# Fitting a minibinder to the edge of a carboxylesterase

On the surface of pimeloyl-ACP methyl ester carboxylesterase from Spirosomataceae, an exposed β-strand lies beside a helix, joined to it by a short loop. A 65-residue minibinder covers this patch, pairing its own strand with the target's and laying its third helix against the target's helix.

Target sequence: MKKAVVLLHGFGEDATIWSGYVPFLQKDFYMIVPEYARLSNLKSIEDYADFVEKEVTSKGFEKCVIIGHSMGGYIALAFAEKYPEKVLGLGLFHSTAFADSDEKKAARDKNVEFLKTHGAEAFIKVSTPNLYAEAFAKKYPEIIQKHIEATSTLPVEALIAGMTAMRDRPDRKHVLKSLRCPVMFIIGEKDKSVNPADAKAQIMVPKFFSSSILDEVGHMGMVEEPEDCLKFVGKFLLKC

Starting binder: MKGNISMDVEVDEEIVNLLVQLGEKEGKAQQEVAEKLKAKGFSDEAIEVLKEIAKNVVERERRER

Predicted complex (target, then binder):
């Protein structure tokens, strides 16, 4: 039986962010790509992790490699904290094990108020371009527009639920320290959402790590440098 | 001139100690630690990134006290 690989999407996107990966990875792995972008009933990162665990068991797997983009990385860490025996490998794709600073929490509170006042479409239009390296967004404005169109109809309550869960999450650096499986990191030097210095500060914490630090990439490496990121992920999966 | 950097590291107790020293030491002493890391298979590019990372980790730990 093929090894199960879980790919978790981040905030302000959906599972289709992985559509370029699944056709290639499914040749060697059983791909599980949970959909939670439209859920509004989950209150914490831990609740999302439990949703993911149910998806894994519903497919008949007791163990998986779990890789998360951004918020999906917070979910992967919560999954590994609660279900450590189920984790064959963990990946942080533009993500962090650190809790938010007070300044970041205040910014998330302002984002929740913006969402309540102006709705999902307005929020997505304003926030989405900043996920990409500035040079990439200028060169490929049609890619940013496609992202906006795909996510502008997300329920505002789902975006508020996700933002609140991210805001309230605890620090999970201890999870990285306790893991006995391989850990990977993909870090964008142009990332405006996850500070590159903070992301790099965590890479020496796990017992075994693989890291790709991408010089010209923002927060969306699977879109900005898809071939390099796919090769790196594929190589990592073979170690698990 | 800049580019993407990838590294694969298995961290044992000796490598943990070398990485801590890489962040704590400066000048010639730091270079001696870097040479020990080279002997363990780290590339020059990886060591330069790890110097910056290790220094930031040491500083973060001081602030937590």
């Amino acid at each position: 039986m093929k090894k199960a690989v879980v790919l978790l999407h981040g905030f302000g996107e959906d599972a289709t962010i992985w559509s370029g990966y699944v056709p290639f990875l499914q040749k060697d792995f059983y791909m599980i790509v949970p959909e939670y972008a439209r859920l509004s009933n989950l209150k914490s990162i831990e609740d999302y992790a439990d949703f993911v665990e149910k998806e894994v068991t519903s497919k008949g797997f007791e163990k998986c490699v779990i890789i998360g983009h951004s918020m999906g990385g917070y979910i992967a860490l919560a999954f590994a904290e609660k279900y450590p025996e189920k984790v064959l490998g963990l990946g942080l794709f533009h993500s962090t094990a650190f809790a938010d600073s007070d300044e970041k929490k205040a910014a998330r509170d302002k984002n929740v108020e913006f969402l309540k006042t102006h709705g999902a479409e307005a929020f997505i239009k304003v926030s989405t371009p900043n996920l990409y390296a500035e040079a990439f967004a200028k060169k490929y404005p049609e890619i940013i527009q496609k992202h906006i169109e795909a996510t502008s109809t997300l329920p505002v309550e789902a975006l508020i639920a996700g933002m609140t869960a991210m805001r309230d999450r605890p620090d999970r650096k201890h999870v990285l320290k306790s893991l006995r499986c391989p850990v990977m990191f993909i870090i964008g030097e142009k990332d405006k959402s996850v500070n590159p210095a903070d992301a790099k500060a965590q890479i020496m914490v796990p017992k075994f790590f693989s890291s790709s630090i991408l010089d010209e990439v923002g927060h969306m490496g699977m879109v900005e440098e898809p071939e390099d990121c796919l090769k790196f992920v594929g190589k990592f999966l073979l170690k698990c | 001139m800049k580019g993407n950097i990838s590294m694969d590291v298995e961290v044992d107790e000796e490598i943990v100690n070398l990485l801590v020293q890489l962040g704590e030491k400066e000048g010639k002493a730091q270079q001696e630690v870097a040479e020990k890391l080279k002997a363990k298979g780290f590339s020059d590019e990886a060591i330069e990134v790890l110097k910056e990372i290790a220094k930031n980790v040491v500083e973060r730990e001081r602030r937590e006290r």

All structures and binding effects here are computed predictions, not measurements. Each variant makes one swap in the binder and is compared with the parent sequence, meaning the best design up to that point.

## 1. Tyrosine in place of Val57

With tyrosine in place of Val57, the design is expected to be a much stronger binder. Valine, on the binder's third helix, touches only the target's Ala201. Tyrosine keeps that contact and also reaches Met204 and Val205, so its broad ring probably covers nonpolar surface that valine leaves open.

Elsewhere, the binder's Ser6 settles against the target's Ser212 and Phe232, amid a few other shifts. This variant becomes the parent sequence.

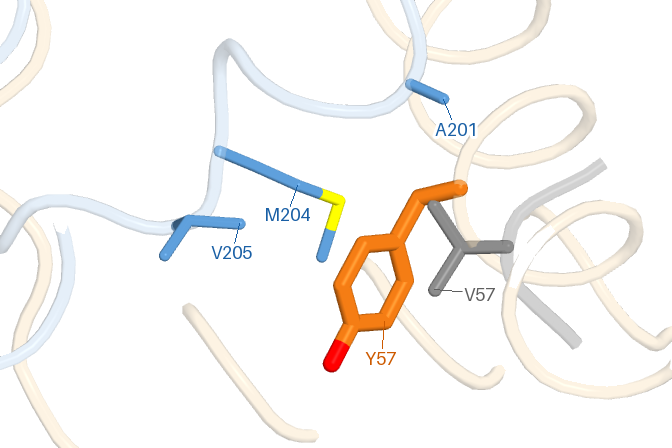
Tyrosine in place of Val57, with the old side chain in gray, the new one in orange, and the target's Ala201, Met204 and Val205 in blue. Here and below, any dashes link polar atoms that lie close in one sampled model; the discussion ignores those that don't recur across predictions.

## 2. Glutamate in place of Ile53

Glutamate in place of Ile53 is predicted to impair binding severely. The isoleucine sits one helical turn from Tyr57 and rests on the target's Ile203 and Met204. Glutamate leaves both to lie against the target's Lys200, and the binder's Ser6 loses its hold on Ser212 and Phe232.

Other binder residues pick up contacts with Ile203 and Met204, but apparently cannot offset the cost of a charge in a greasy site. Ile53 stays.

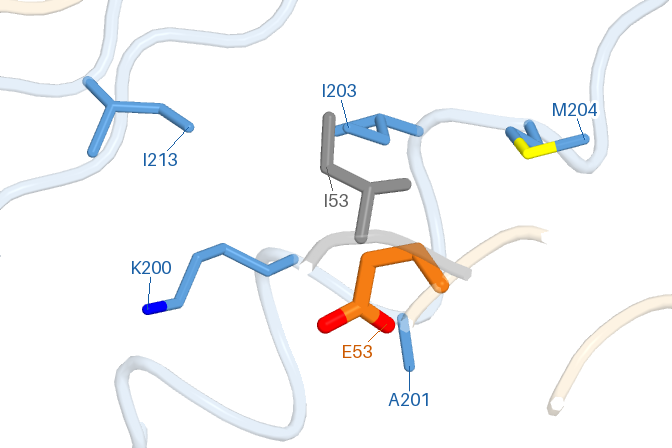
Glutamate in place of Ile53, with the target's Lys200, Ile203, Met204 and Ile213.

## 3. Leucine in place of Ile5

Leucine in place of Ile5 comes out about level by the score. Either residue, in the binder's strand, forms a backbone hydrogen bond with the target's Ile213. That bond does not involve the side chain, which may be why a similar one serves equally well. The parent sequence is kept.

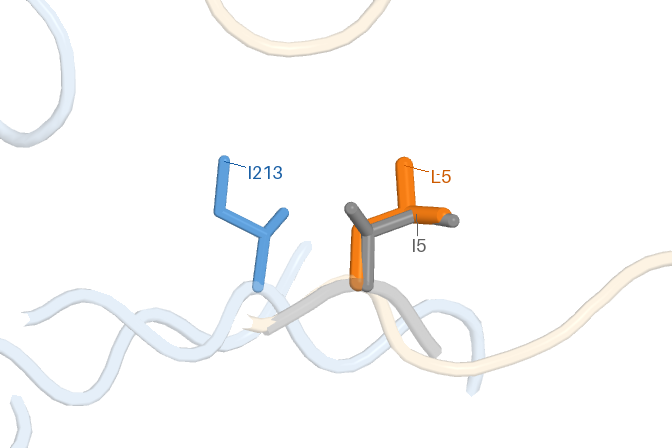
Leucine in place of Ile5, beside the target's Ile213.

## 4. Leucine in place of Val11

The variant with leucine in place of Val11 is superior by the score. In the loop just past the binder's strand, valine makes a backbone hydrogen bond with the target's Lys207 and leans on Lys207 and Phe209.

Leucine retains the bond and the Phe209 contact while extending to the target's Met204. Its extra carbon seems to let it bridge two hydrophobic side chains. Leu11 is carried forward.

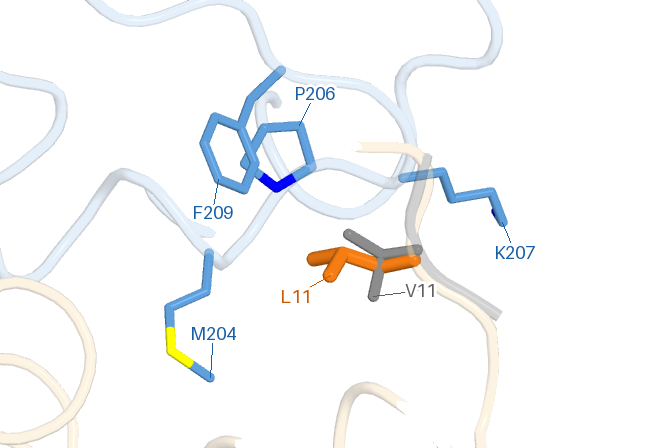
Leucine in place of Val11, among the target's Met204, Pro206, Lys207 and Phe209.

## 5. Methionine in place of Leu19

Predicted binding is essentially unchanged with methionine in place of Leu19. From the binder's first helix, both residues meet the target's Met204. These similarly sized nonpolar side chains appear interchangeable here, and Leu19 remains.

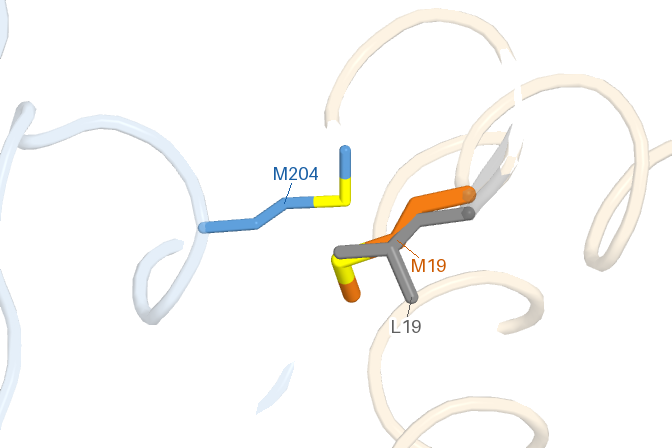
Methionine in place of Leu19, next to the target's Met204.

## 6. Glutamate in place of Arg60

Putting glutamate in place of Arg60 is expected to give a weaker binder. This third-helix arginine lies against the target's Phe98 and Ala201 and forms a salt bridge with Asp198. Glutamate preserves the packing but loses the bridge, a likely source of the penalty, and brings a negative charge toward an acidic residue. The swap is dropped.

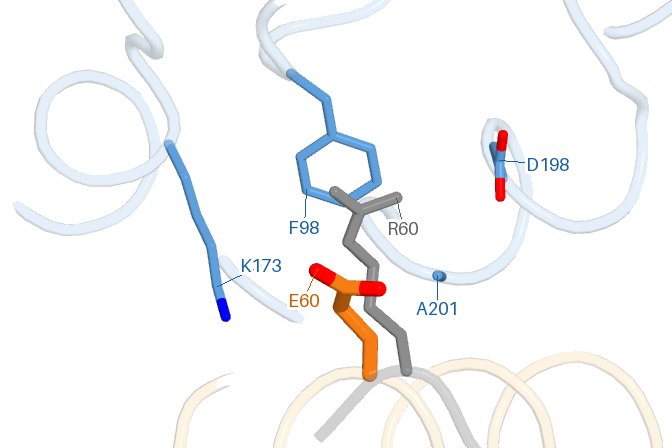
Glutamate in place of Arg60, with the target's Phe98, Lys173, Asp198 and Ala201.

## 7. Serine in place of Asn56

Serine in place of Asn56 makes little difference to the score. Asparagine, on the third helix, touches the target's Ala197, Lys200 and Ala201, while the shorter serine falls short of Ala197. That contact seems to contribute little. Asn56 is retained.

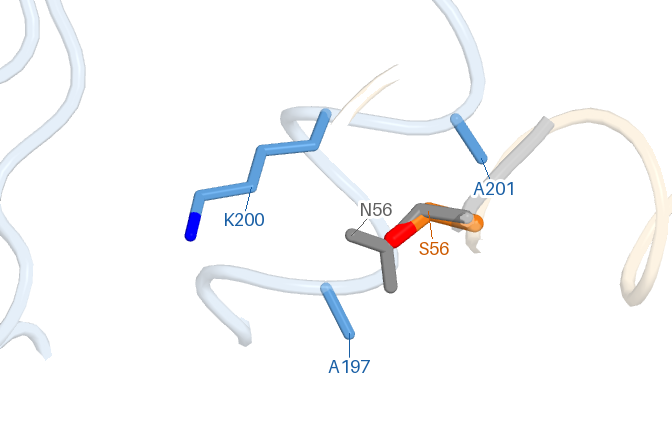
Serine in place of Asn56, facing the target's Ala197, Lys200 and Ala201.

## 8. Lysine in place of Glu64

Lysine in place of Glu64 is predicted to leave binding much as it is. Near the end of the third helix, glutamate forms a salt bridge with the target's Lys173, whereas lysine only grazes the target's Asp171. An ion pair at the rim of an interface competes with water, which could explain why this one is dispensable. The parent sequence stands.

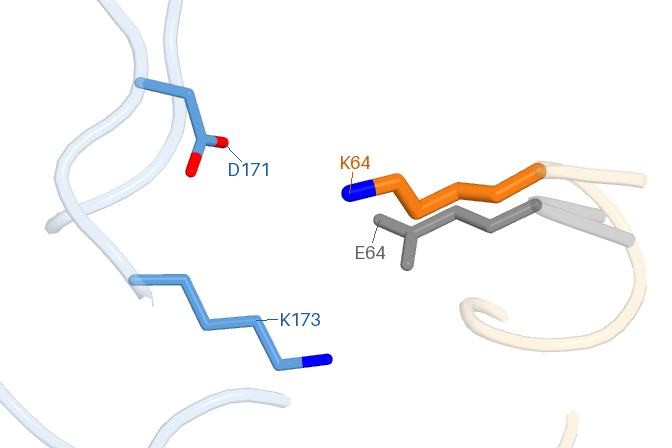
Lysine in place of Glu64, near the target's Asp171 and Lys173.

## 9. Arginine in place of Met1

With arginine in place of Met1, the design is expected to bind about as well as before. Methionine just brushes the target's Glu216, and arginine finds no lasting partner. The tip of the chain is probably too loosely engaged to matter, and the swap is not kept.

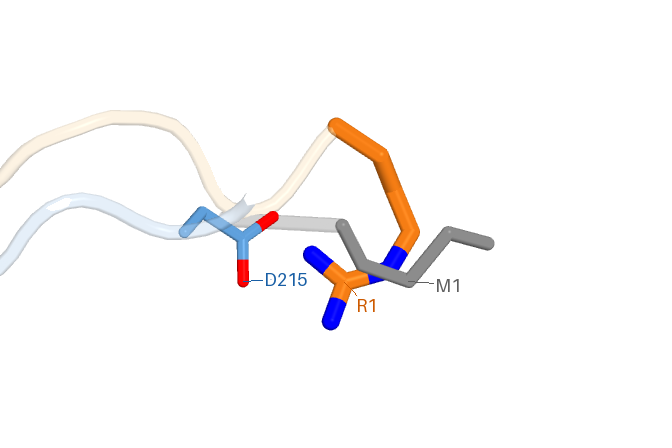
Arginine in place of Met1, with the target's Asp215.

## 10. Valine in place of Arg60

Valine in place of Arg60 is inferior by the score. Like glutamate, it still contacts the target's Phe98 and Ala201 but cannot pair with Asp198. Since valine is neutral, charge repulsion cannot explain both results, and the missing salt bridge is the likelier common cause. Arg60 stays.

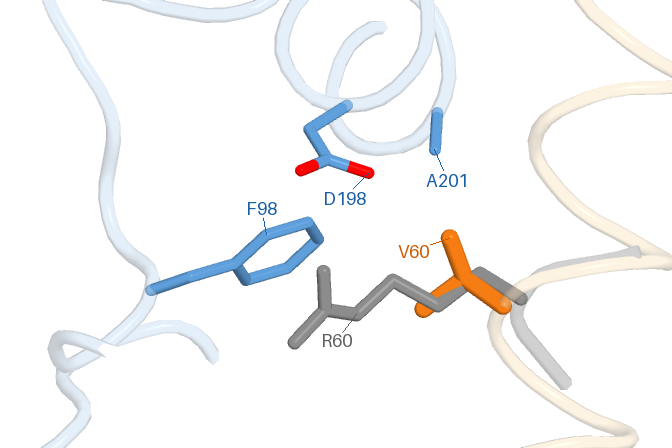
Valine in place of Arg60, beside the target's Phe98, Asp198 and Ala201.

## 11. Tyrosine in place of Ala54

A far weaker binder is expected with tyrosine in place of Ala54. The small third-helix alanine makes only glancing contact with the target's Met204. Tyrosine presses against it, but the binder's Leu11 loses Met204, and its Ser6 loses both a hydrogen bond to the target's Ser212 and contact with Phe232.

The ring seems to crowd an occupied space and shift how the binder sits. Ala54 is kept.

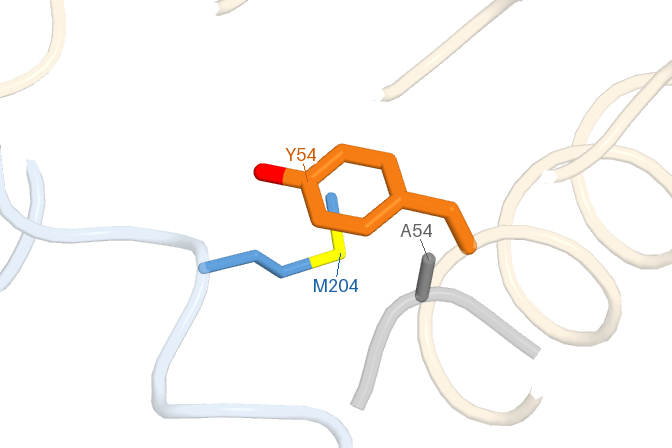
Tyrosine in place of Ala54, next to the target's Met204.

## 12. Asparagine in place of Arg60

Asparagine in place of Arg60 is predicted to impair binding. Once again, packing against the target's Phe98 and Ala201 survives while the salt bridge to Asp198 disappears. Acidic, nonpolar and neutral polar replacements all fall short, suggesting that arginine's long reach and positive charge are what count. The parent sequence keeps it.

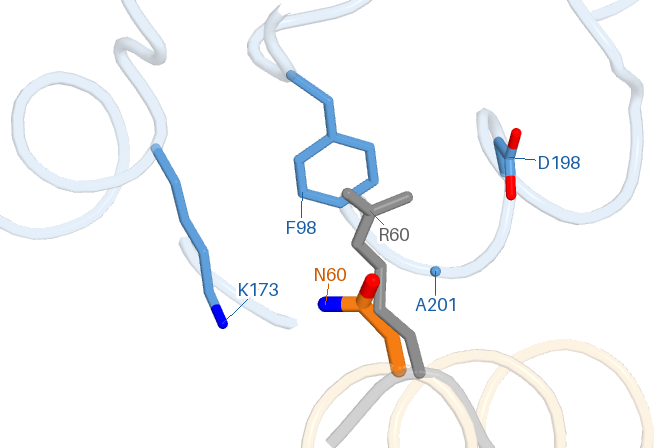
Asparagine in place of Arg60, with the target's Phe98, Lys173, Asp198 and Ala201.

## 13. Tyrosine in place of Val16

Tyrosine in place of Val16 is predicted to improve binding. Valine, on the first helix, has no consistent contact with the target, but tyrosine reaches the target's Met204. Here the ring presumably fills free space, unlike the one at position 54.

The binder's Lys2 also gains a salt bridge with the target's Glu189, while the binder's Met7 slips off Phe209. Tyr16 joins the parent sequence.

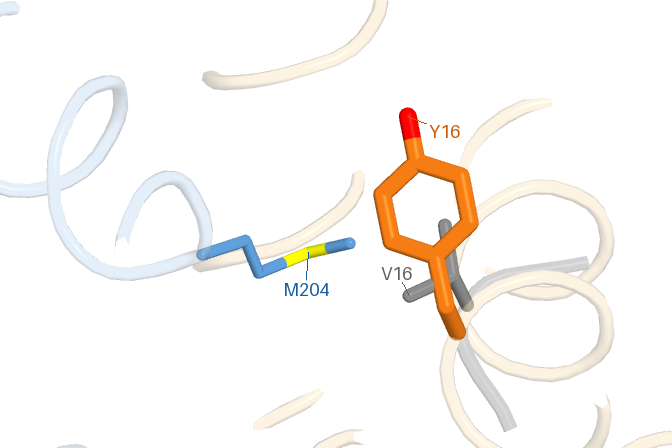
Tyrosine in place of Val16, with the target's Met204.

## 14. Aspartate in place of Glu52

Aspartate in place of Glu52 is roughly equivalent by the score. From the third helix, either acid forms a salt bridge with the target's Lys200 while sitting near the negatively charged Glu189, so attraction and repulsion probably balance much as before.

The binder's Lys2 loses its bridge to Glu189 at no evident cost, which hints that the previous gain owes more to the Met204 contact. Glu52 remains.

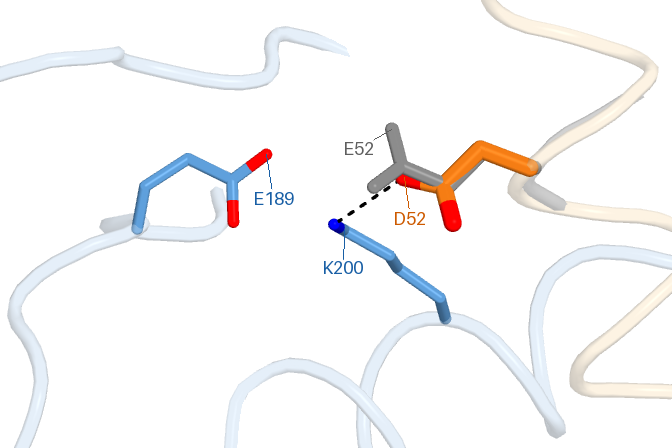
Aspartate in place of Glu52, near the target's Glu189 and Lys200.

## 15. Serine in place of Ile53

The variant with serine in place of Ile53 is far inferior by the score. In the current parent sequence, isoleucine nestles among the target's Ile203, Met204 and Ile213. Serine keeps only Ile203 of these, though it adds a hydrogen bond to the backbone of the target's Lys200. The binder's Ser6 again loses packing on the target.

A new hydrogen bond appears to be poor compensation for lost hydrophobic bulk, a reading that also fits the poor showing of glutamate here. Ile53 is retained.

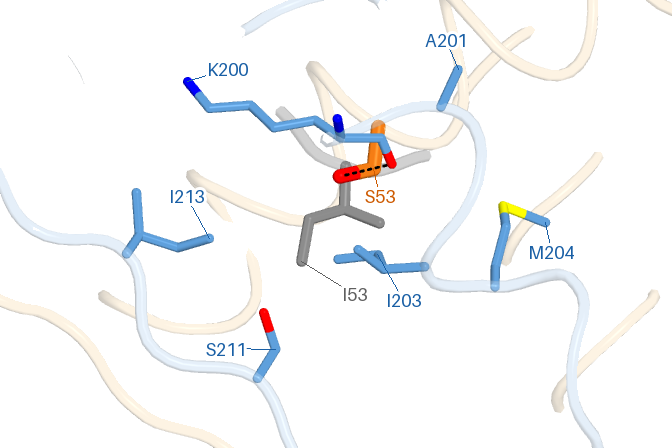
Serine in place of Ile53, among the target's Lys200, Ile203, Met204 and Ile213.

## 16. Tryptophan in place of Asn56

Tryptophan in place of Asn56 has no clear effect on predicted binding. Despite its size, it touches the same target residues as asparagine: Ala197, Lys200 and Ala201. With serine also tolerated, this position seems to have room to spare but little to reward a larger side chain. The swap is not adopted.

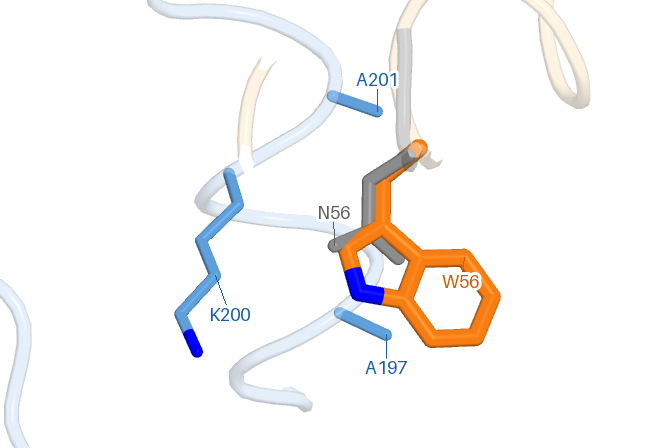
Tryptophan in place of Asn56, facing the target's Ala197, Lys200 and Ala201.

## 17. Methionine in place of Tyr57

Methionine in place of Tyr57 is expected to make a weaker binder. In the parent sequence, tyrosine now covers the target's Met204 and Val205. Methionine contacts Ala201 and Met204 but misses Val205, as the original valine does. A rigid ring that extends to Val205 is plausibly the advantage, and Tyr57 stays.

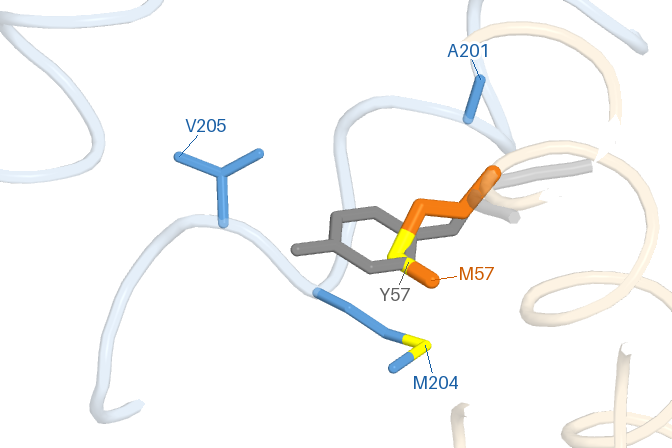
Methionine in place of Tyr57, with the target's Ala201, Met204 and Val205.

## The final design

The best design comes from variant 13 and combines Leu11, Tyr16 and Tyr57. It is expected to be a much stronger binder than the starting sequence, and its interface is predicted with confidence.

Final binder: MKGNISMDVELDEEIYNLLVQLGEKEGKAQQEVAEKLKAKGFSDEAIEVLKEIAKNYVERERRER

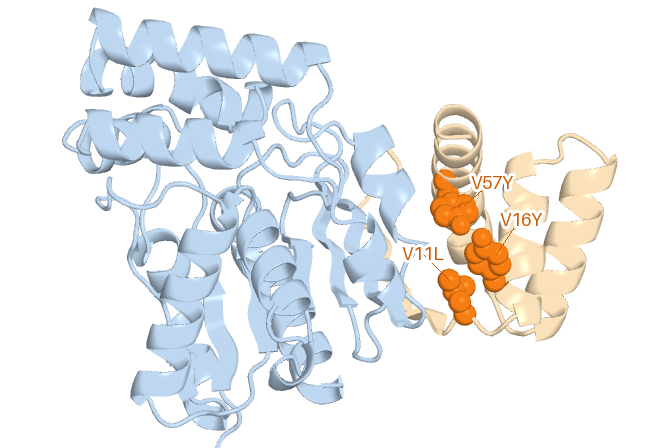
The final complex, with the target in pale blue, the binder in pale orange, and the side chains that differ from the start as orange spheres.

## What this target wants from a binder

The predictions favor surrounding the target's Met204 with hydrophobic and aromatic side chains. On the binder, that means tyrosine at 57 reaching on to Val205, leucine at 11 bridging to Phe209, tyrosine at 16, and leucine or methionine at 19. Isoleucine at 53 completes the patch against the target's Ile203 and Ile213.

Two polar features flank this patch in the models. Binder residues 5 to 11 pair through their backbone with the target from Ile213 to Lys207, and arginine at 60, preferred over every replacement tried, forms a salt bridge with the target's Asp198. Binder positions 1, 5, 52, 56 and 64 are indifferent to the swaps tested.

The predictions argue against giving up that arginine, and most strongly against a charged or small polar residue at 53 or a bulky ring at 54. Added size is favored where it reaches more of the target's nonpolar surface without displacing its neighbors.